# Shaping a minibinder against a Plasmodium vivax PIR protein

Our target is a PIR superfamily protein from the malaria parasite Plasmodium vivax, possibly just one domain of it. The site is a largely helical surface where hydrophobic and aromatic side chains lie among polar and charged ones.

Here is the target: MTNHLTSEHIEKLTSKINYSKFEDGEGKCDDVHFFSDVTDDLRGYLSVKDISDKITKALCYIYTKKPYHSNFESDLCSCIYYWIGDKIYAKTSNKGEFTQIMRMLHGVLNLTDKYIICKHFNYEINRDTFYKNKMLFDYSQDYGNINIHTAEINMMN

And here is our 64-residue starting binder: GVMEDYNEIKKLAEEAKDPKLKARAENFLKIAKELLESGEEIDEEILVKGRKVFKAKVEAEKAQ

Structure prediction before any mutation:
């Protein structure tokens, strides 16, 4: 007997799982070309210096998930954007610092590839507006993996 | 666009039968309305995703 609901249940929890993967430092950077440069650059920013390794590992997680021969766009992209942005804006309200960090991180993801990884990073957003958008994103993710007849199993009650 | 997605979600919130679904849609709309009225930037893809999510849930209620 095939349990169709198990696969859809896992998909429903994707945003919580992704945030946890970033927080737990699950990304592997062994063969990722930007690892040491990103970690060093992040240590120059007071808002993120204490978690620079964790942020770098999150980028490695994205980088190792990307396809080799096409653009990469996924809910994972939005998850890392809102996760990193929250780490920055939890420590500072400085929009300039947010912009500098996000532009640098997005740039290194795309430095050596012909194809675009995570096209939609918004670097120019202030703290209050960022958190309102993050709340909207989190709301959409809690219901984002819809299977019409498995809503009870997929609900995060 | 943004206003079309917002208005469709508003319609879906009115149509929703499950009080939990209705409350989720109304909370989403409250935050989106704050952004729109203040002229703050809103991520248009989140509105598109929200519209699709709420539409699917309301359609599932109609199939019951």
């Amino acid at each position: 007997m095939t349990n169709h609901l198990t696969s859809e249940h896992i998909e429903k929890l994707t945003s919580k799982i992704n945030y946890s993967k970033f927080e737990d430092g699950e990304g592997k950077c062994d063969d990722v070309h930007f690892f040491s440069d990103v970690t060093d650059d992040l240590r120059g920013y007071l808002s993120v210096k204490d978690i620079s390794d964790k942020i770098t590992k999150a980028l490695c997680y994205i980088y190792t998930k990307k396809p080799y021969h096409s653009n990469f766009e996924s809910d994972l992209c939005s998850c890392i954007y809102y996760w990193i942005g929250d780490k920055i804006y939890a420590k500072t309200s400085n929009k300039g610092e947010f912009t500098q960090i996000m532009r640098m991180l997005h740039g290194v993801l795309n430095l050596t590839d012909k194809y675009i990884i995570c096209k939609h990073f918004n670097y120019e957003i202030n703290r209050d507006t960022f958190y309102k958008n993050k709340m909207l994103f989190d709301y959409s993710q809690d219901y984002g993996n819809i299977n019409i007849h498995t809503a009870e199993i997929n609900m995060m009650n | 666009g943004v206003m079309e997605d917002y208005n469709e979600i508003k319609k879906l919130a009115e149509e929703a039968k499950d009080p939990k679904l209705k409350a989720r849609a109304e909370n989403f709309l409250k935050i989106a309305k704050e952004l729109l009225e203040s002229g703050e930037e809103i991520d248009e893809e989140i509105l598109v995703k929200g519209r699709k999510v709420f539409k699917a849930k309301v359609e599932a209620e109609k199939a019951q």

The structures and binding effects are all model predictions, and experiments might tell another story.

The binder meets the site with its second helix, its third helix and the loop between them. Residues numbered up to 64 are the binder's unless I say otherwise, and higher numbers are the target's. In each round, a script mutates the current lead, our best design so far, and we compare the two.

## The second helix and the loop

We begin with F28→W + E41→Y. F28 rests against target L136 and Y139, while E41, in the loop, hydrogen-bonds to N122 and through its backbone to N133. The predicted effect is negative. W28 keeps both partners and adds a hydrogen bond to the L136 backbone, while Y41 trades the N122 bond for packing. Either larger ring could be the problem.

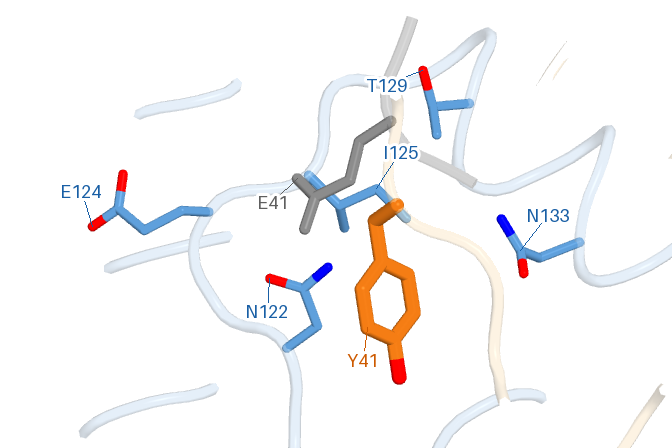
E41→Y near target N122, I125 and N133, with the old side chain gray, the new one orange and target residues blue. In every panel, a dashed line is a polar contact in that particular model; only those that persist from model to model count as bonds in the text.

Next comes R24→Y. This second-helix arginine lies against Y139, D142 and Y143, forming a salt bridge with D142. The variant is predicted to bind more weakly. Tyrosine retains the aromatic neighbors and hydrogen-bonds to the Y139 backbone, but loses D142. A rigid, neutral ring may be a poor substitute for a flexible, charged chain.

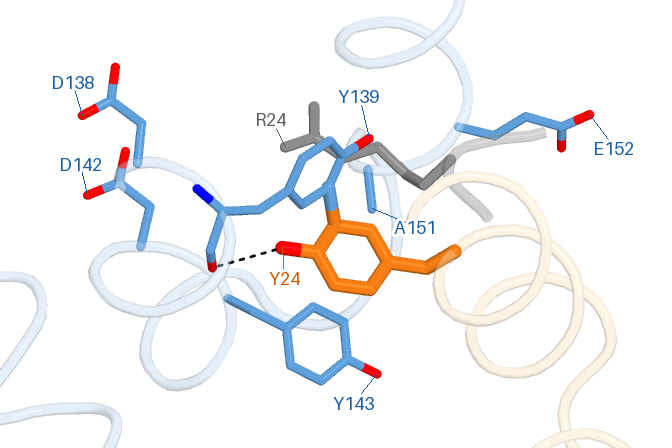
R24→Y among target Y139, D142 and Y143.

Along the same helix we try N27→G + I31→V. N27 touches Y139, and I31 sits against K132, M135, L136 and Y139. Predicted affinity is about the same, so the lead stays. Both smaller residues largely let go of Y139, suggesting that those contacts are dispensable in this combination.

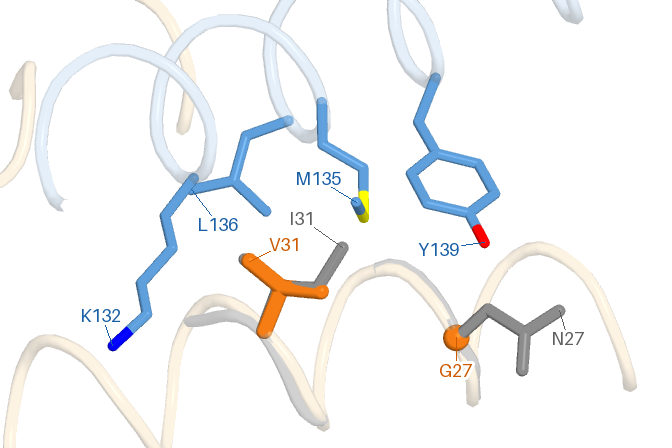
I31→V + N27→G near target K132, M135, L136 and Y139, with the old binder superposed on the new pose.

Now E41→D shortens the loop residue that bonds to N122 and N133. The predicted effect is neutral, and we keep glutamate. Aspartate makes the same hydrogen bonds, so either acid apparently reaches far enough.

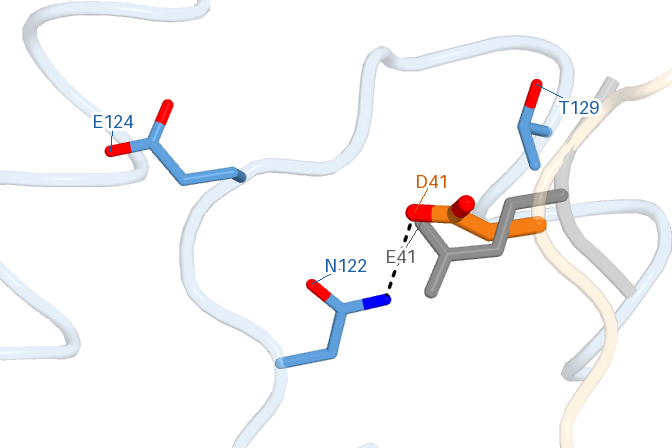
E41→D beside target N122, E124 and T129.

## Around L136 and the edges of the site

I46, on the third helix, nestles against Y82, L136 and F137. With I46→F, predicted affinity is lower. The ring keeps those neighbors and adds N133, but R24 and K57 both lose their packing against Y143. The extra bulk may shift the binder on the surface.

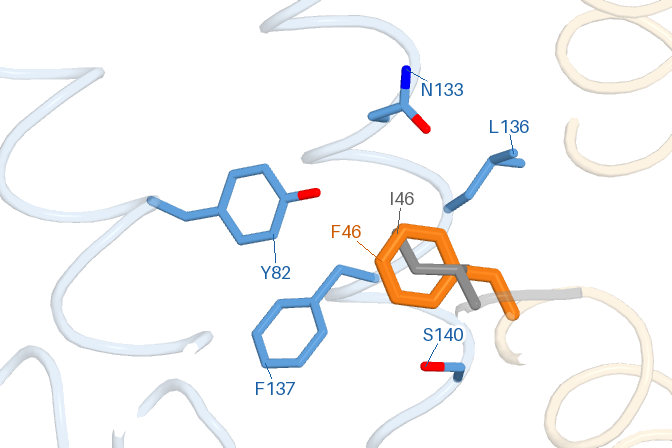
I46→F among target Y82, N133, L136 and F137.

Consider R24→M + Q64→N, which replaces the arginine spanning Y139, D142 and Y143, along with a terminal residue that has no lasting target contact. This design is predicted to bind more weakly. M24 holds only Y143, and N64 remains unengaged. The lost arginine contacts are the likelier cause, though the pair doesn't prove it.

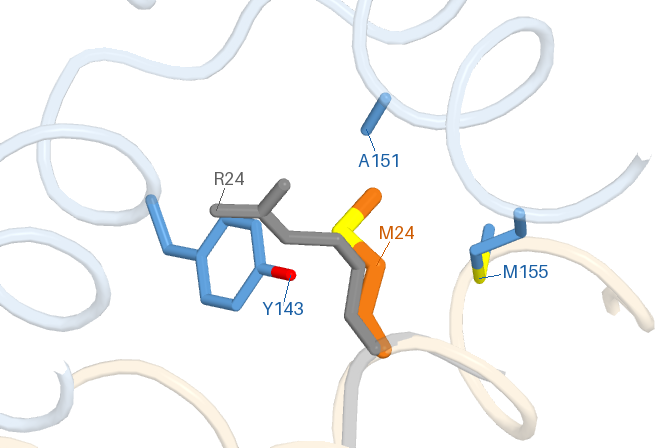
R24→M near target Y143, A151 and M155, with the old binder overlaid on the new pose.

A32→D + I46→V alters two neighbors of L136, the isoleucine also touching Y82 and F137. The predicted effect is strongly negative. No reliable bound arrangement emerges, so we have no new contacts to read. Putting a charge against leucine is plausibly costly, but valine's share is unknown.

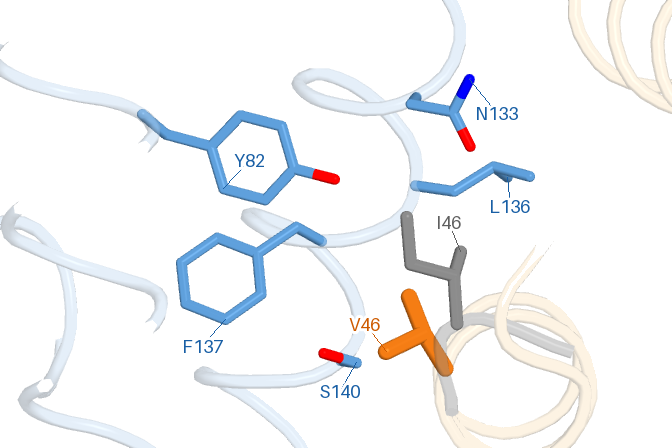
I46→V with target Y82, L136 and F137.

Back in the loop, we have E41→G + D43→M. E41 bonds to N122, D43 bonds to Y82, and both use their backbones to bind N133. Predicted affinity is far lower, and the binder's placement becomes uncertain. Removing both acids and introducing a flexible glycine may unsettle the loop.

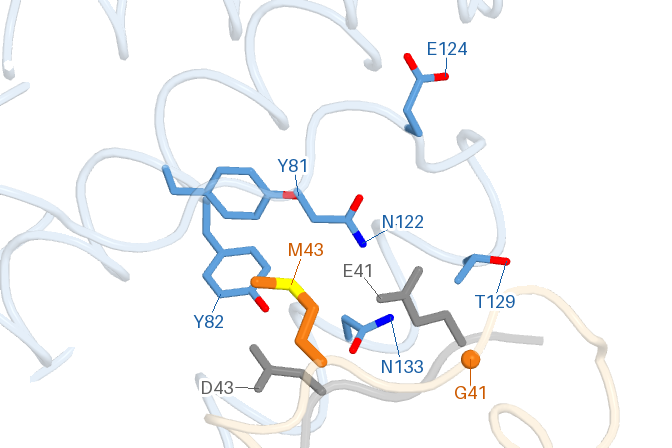
D43→M + E41→G near target Y82, N122 and N133.

What about F28→K, at the ring lying against L136 and Y139? This variant is predicted to bind much more weakly, and it has no dependable docking position. Lysine probably brings a charge into a hydrophobic spot while giving up the ring's broad surface.

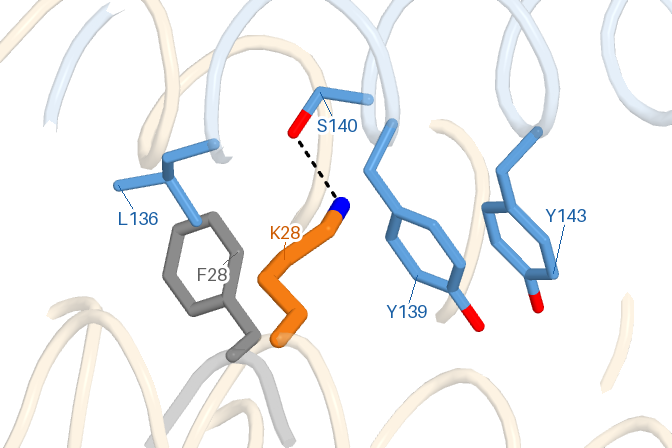
F28→K beside target L136, Y139, S140 and Y143.

F28→Y adds just a hydroxyl to that same ring. The predicted effect is negative. Y28 still meets L136 and Y139, although R24 no longer packs against Y139. Taken with the other substitutions here, this suggests a snug space suited to a purely nonpolar ring.

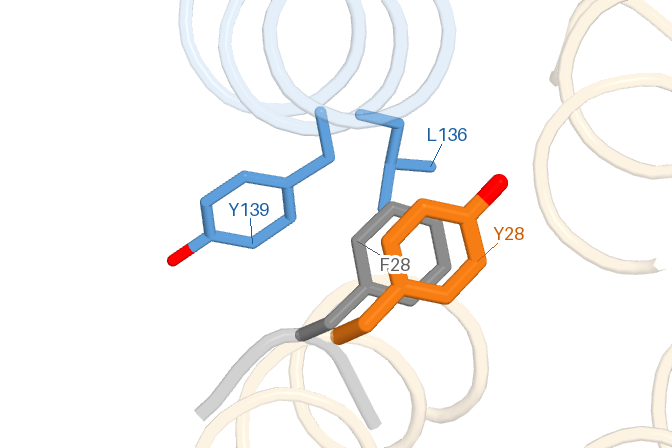
F28→Y against target L136 and Y139.

Then comes E40→M + A56→G. In the loop, E40 hydrogen-bonds to T129 and forms a salt bridge with K132, while A56, on the third helix, only grazes I146. Predicted affinity is much lower, with no trustworthy model of the complex. Methionine cannot supply that salt bridge, and glycine tends to destabilize helices, so either could contribute.

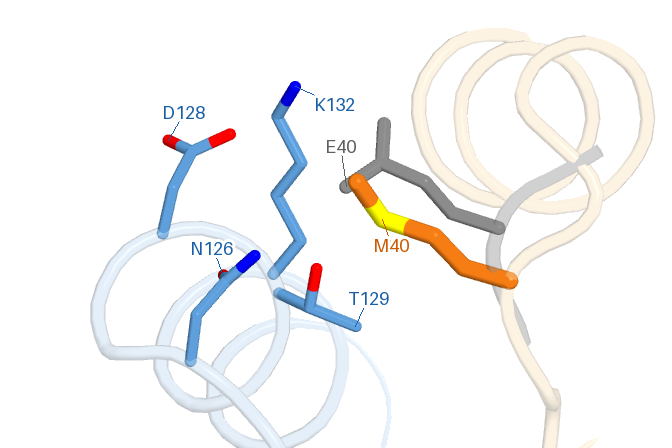
E40→M near target D128, T129 and K132.

A32→L enlarges a small second-helix side chain touching L136. The variant is predicted to bind more tightly, and it becomes the current lead. L32 meets L136 and L35 now joins it, while I42 loses L136 and V53 loses Y143. Leucine probably fills out the hydrophobic cover over L136 better than alanine does.

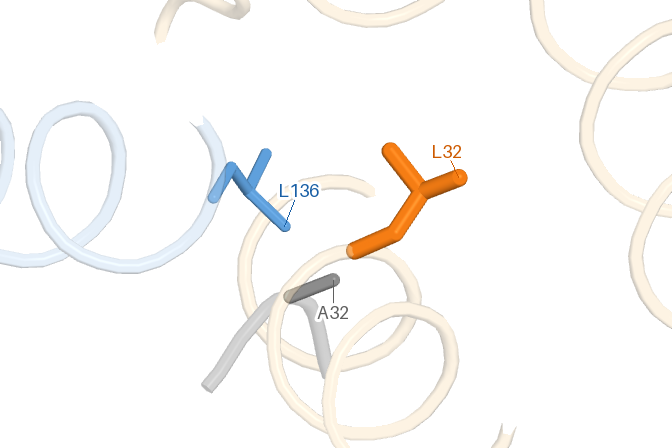
A32→L beside target L136.

## The aromatic face and the third helix

On this background we revisit R24→Y. The arginine now lies against Y139 and Y143 and hydrogen-bonds to the Y139 backbone. Here the predicted effect is strongly negative. Tyrosine keeps the packing without the bond, and both L32 and L35 come away from L136. The disturbance seems to travel along the helix.

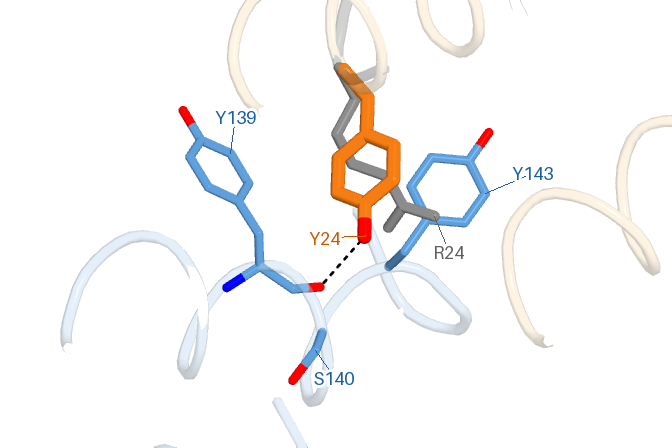
R24→Y near target Y139, S140 and Y143, with the old binder superposed on the new pose.

E45→K reverses the charge of a third-helix residue that just brushes S74 and S78. Predicted affinity is higher, and we carry it forward. K45 reaches H120. A positive charge may also suit a region containing the acidic E73 and D75, though no salt bridge from K45 appears in this model.

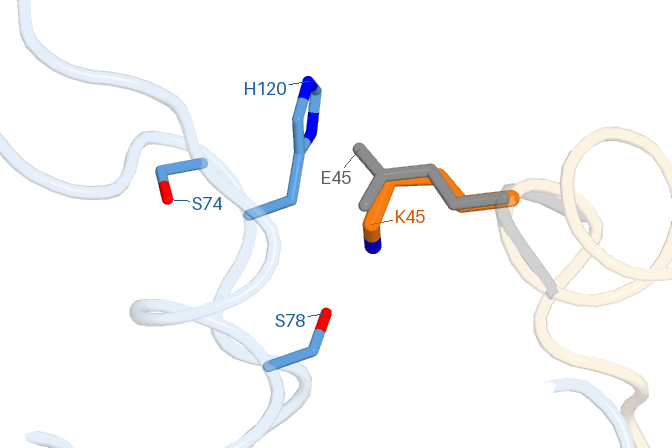
E45→K with target S74, S78 and H120.

R24→Y comes up again, with the arginine still against Y139 and Y143 but now bonded to the Q141 backbone. The design is predicted to bind far more weakly. That bond disappears, F28 loses Y139, and L32 loses L136. Arginine's D142 salt bridge is already absent from the current lead, so its reach and hydrogen-bonding versatility look like the better explanation.

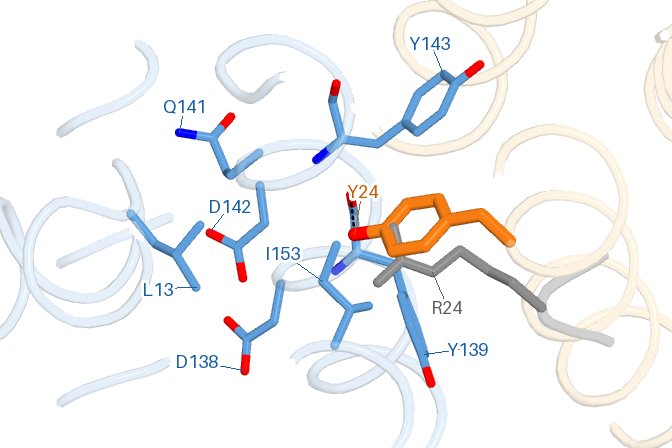
R24→Y among target Y139, Q141, D142 and Y143.

N27→S shortens another neighbor of Y139. Predicted affinity is lower, even though serine still touches the ring. The contacts don't explain this, especially since glycine was tolerated here alongside V31 in an earlier background.

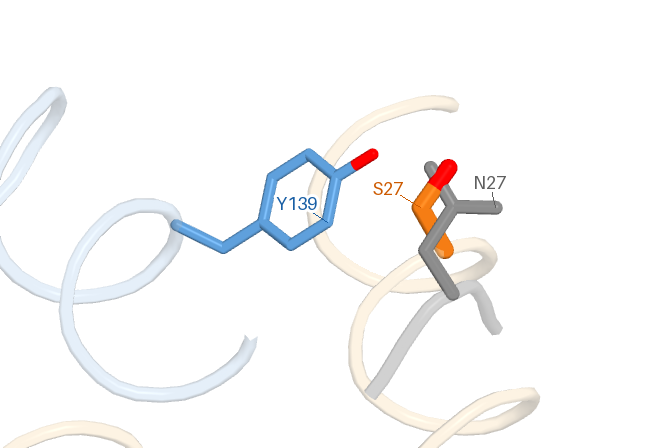
N27→S beside target Y139.

On the third helix we try K49→R + V53→N. K49 forms a salt bridge with D75, and V53 leans on D142. The predicted effect is positive, giving us a new lead. R49 keeps the bridge, N53 skims S140, Q141 and D142, and binder K20 gains contact with Y143. Arginine may engage D75 better, or asparagine may suit this polar patch better than valine; we cannot separate them.

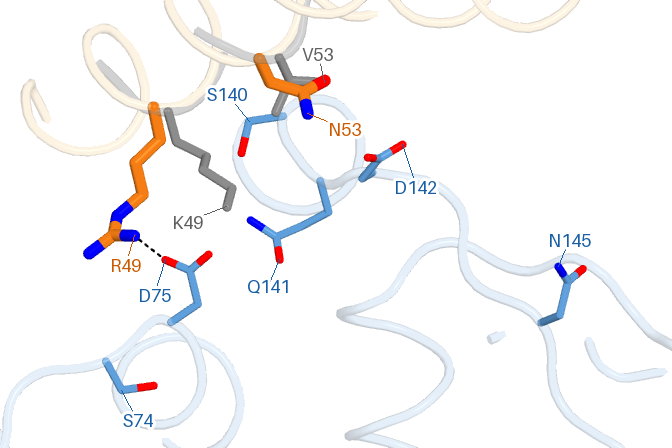
K49→R + V53→N near target D75, S140, Q141 and D142.

## Around N133 and F137

D43→L changes a loop residue whose steady contact is now a backbone hydrogen bond to N133. Predicted affinity is far lower, and no convincing bound structure results. Leucine has the same backbone atoms, so the lost contact is unlikely to be the whole story. Aspartate may help shape the loop leading into the third helix.

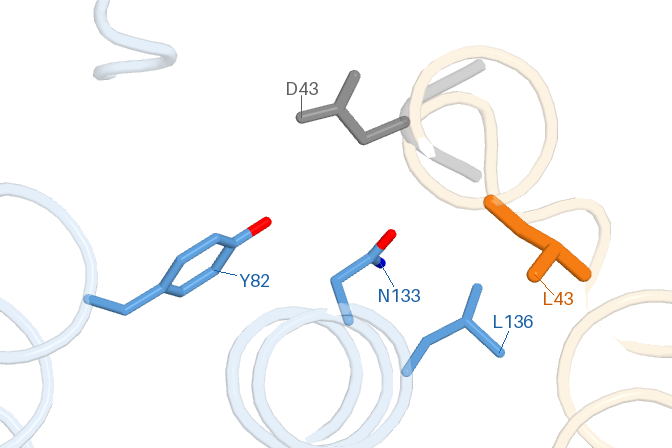
D43→L near target Y82, N133 and L136, with the variant placed on the earlier design's pose.

With I46→A + R49→K, we trim the residue against L136 and F137 and restore lysine opposite D75. Predicted affinity is essentially unchanged, so the lead stands. A46 touches only F137, while K49 keeps the bridge and adds S140. Elsewhere, K45 pairs with E73, and K20 loses Y143 and target E11. Gains and losses may roughly cancel.

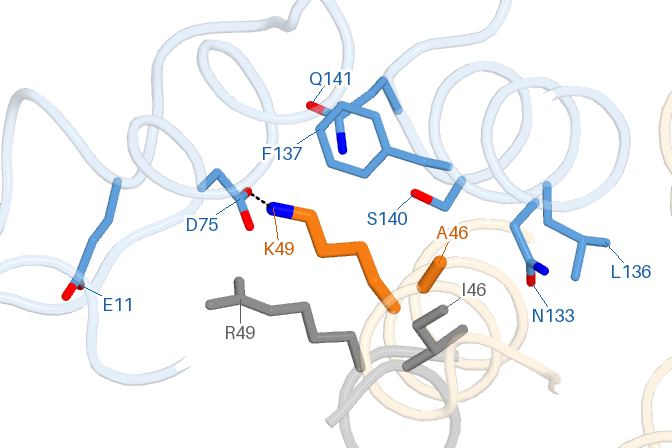
I46→A + R49→K with target D75, L136, F137 and S140.

## What this surface asks of a binder

The best design carries A32→L + E45→K + K49→R + V53→N. It is predicted to bind far more tightly than the start, with a confidently modelled interface.

Its sequence is: GVMEDYNEIKKLAEEAKDPKLKARAENFLKILKELLESGEEIDEKILVRGRKNFKAKVEAEKAQ

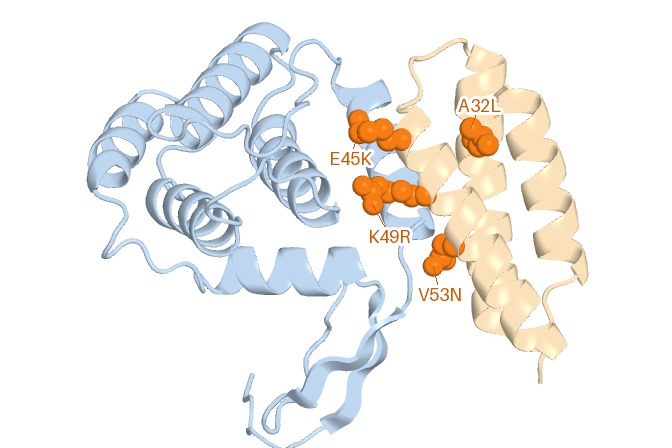
The whole final complex, with the target pale blue, the binder pale orange and side chains that differ from the start as orange spheres.

The predictions favor a close hydrophobic fit around target L136, supplied by binder F28, I31, L32 and I46. Phenylalanine is the best residue tried at 28, and leucine improves on alanine at 32. Position 46 accepts alanine in one combination but does poorly with phenylalanine.

Around that center, they favor arginine at 24, lying against Y139 and Y143 and bonding to the target backbone, and asparagine over serine at 27. In the loop, they support keeping E40 opposite T129 and K132, either acid at 41 for N122, and aspartate at 43 beside N133, although E40 is only tested in a pair. On the third helix, they favor lysine at 45, despite its H120 contact not persisting, and a positive charge at 49 facing D75, together with a polar asparagine at 53.

The modelled results argue against charges facing L136, oversized rings at 28 or 46, tyrosine at 24, and hydrophobic replacements for the loop's acids.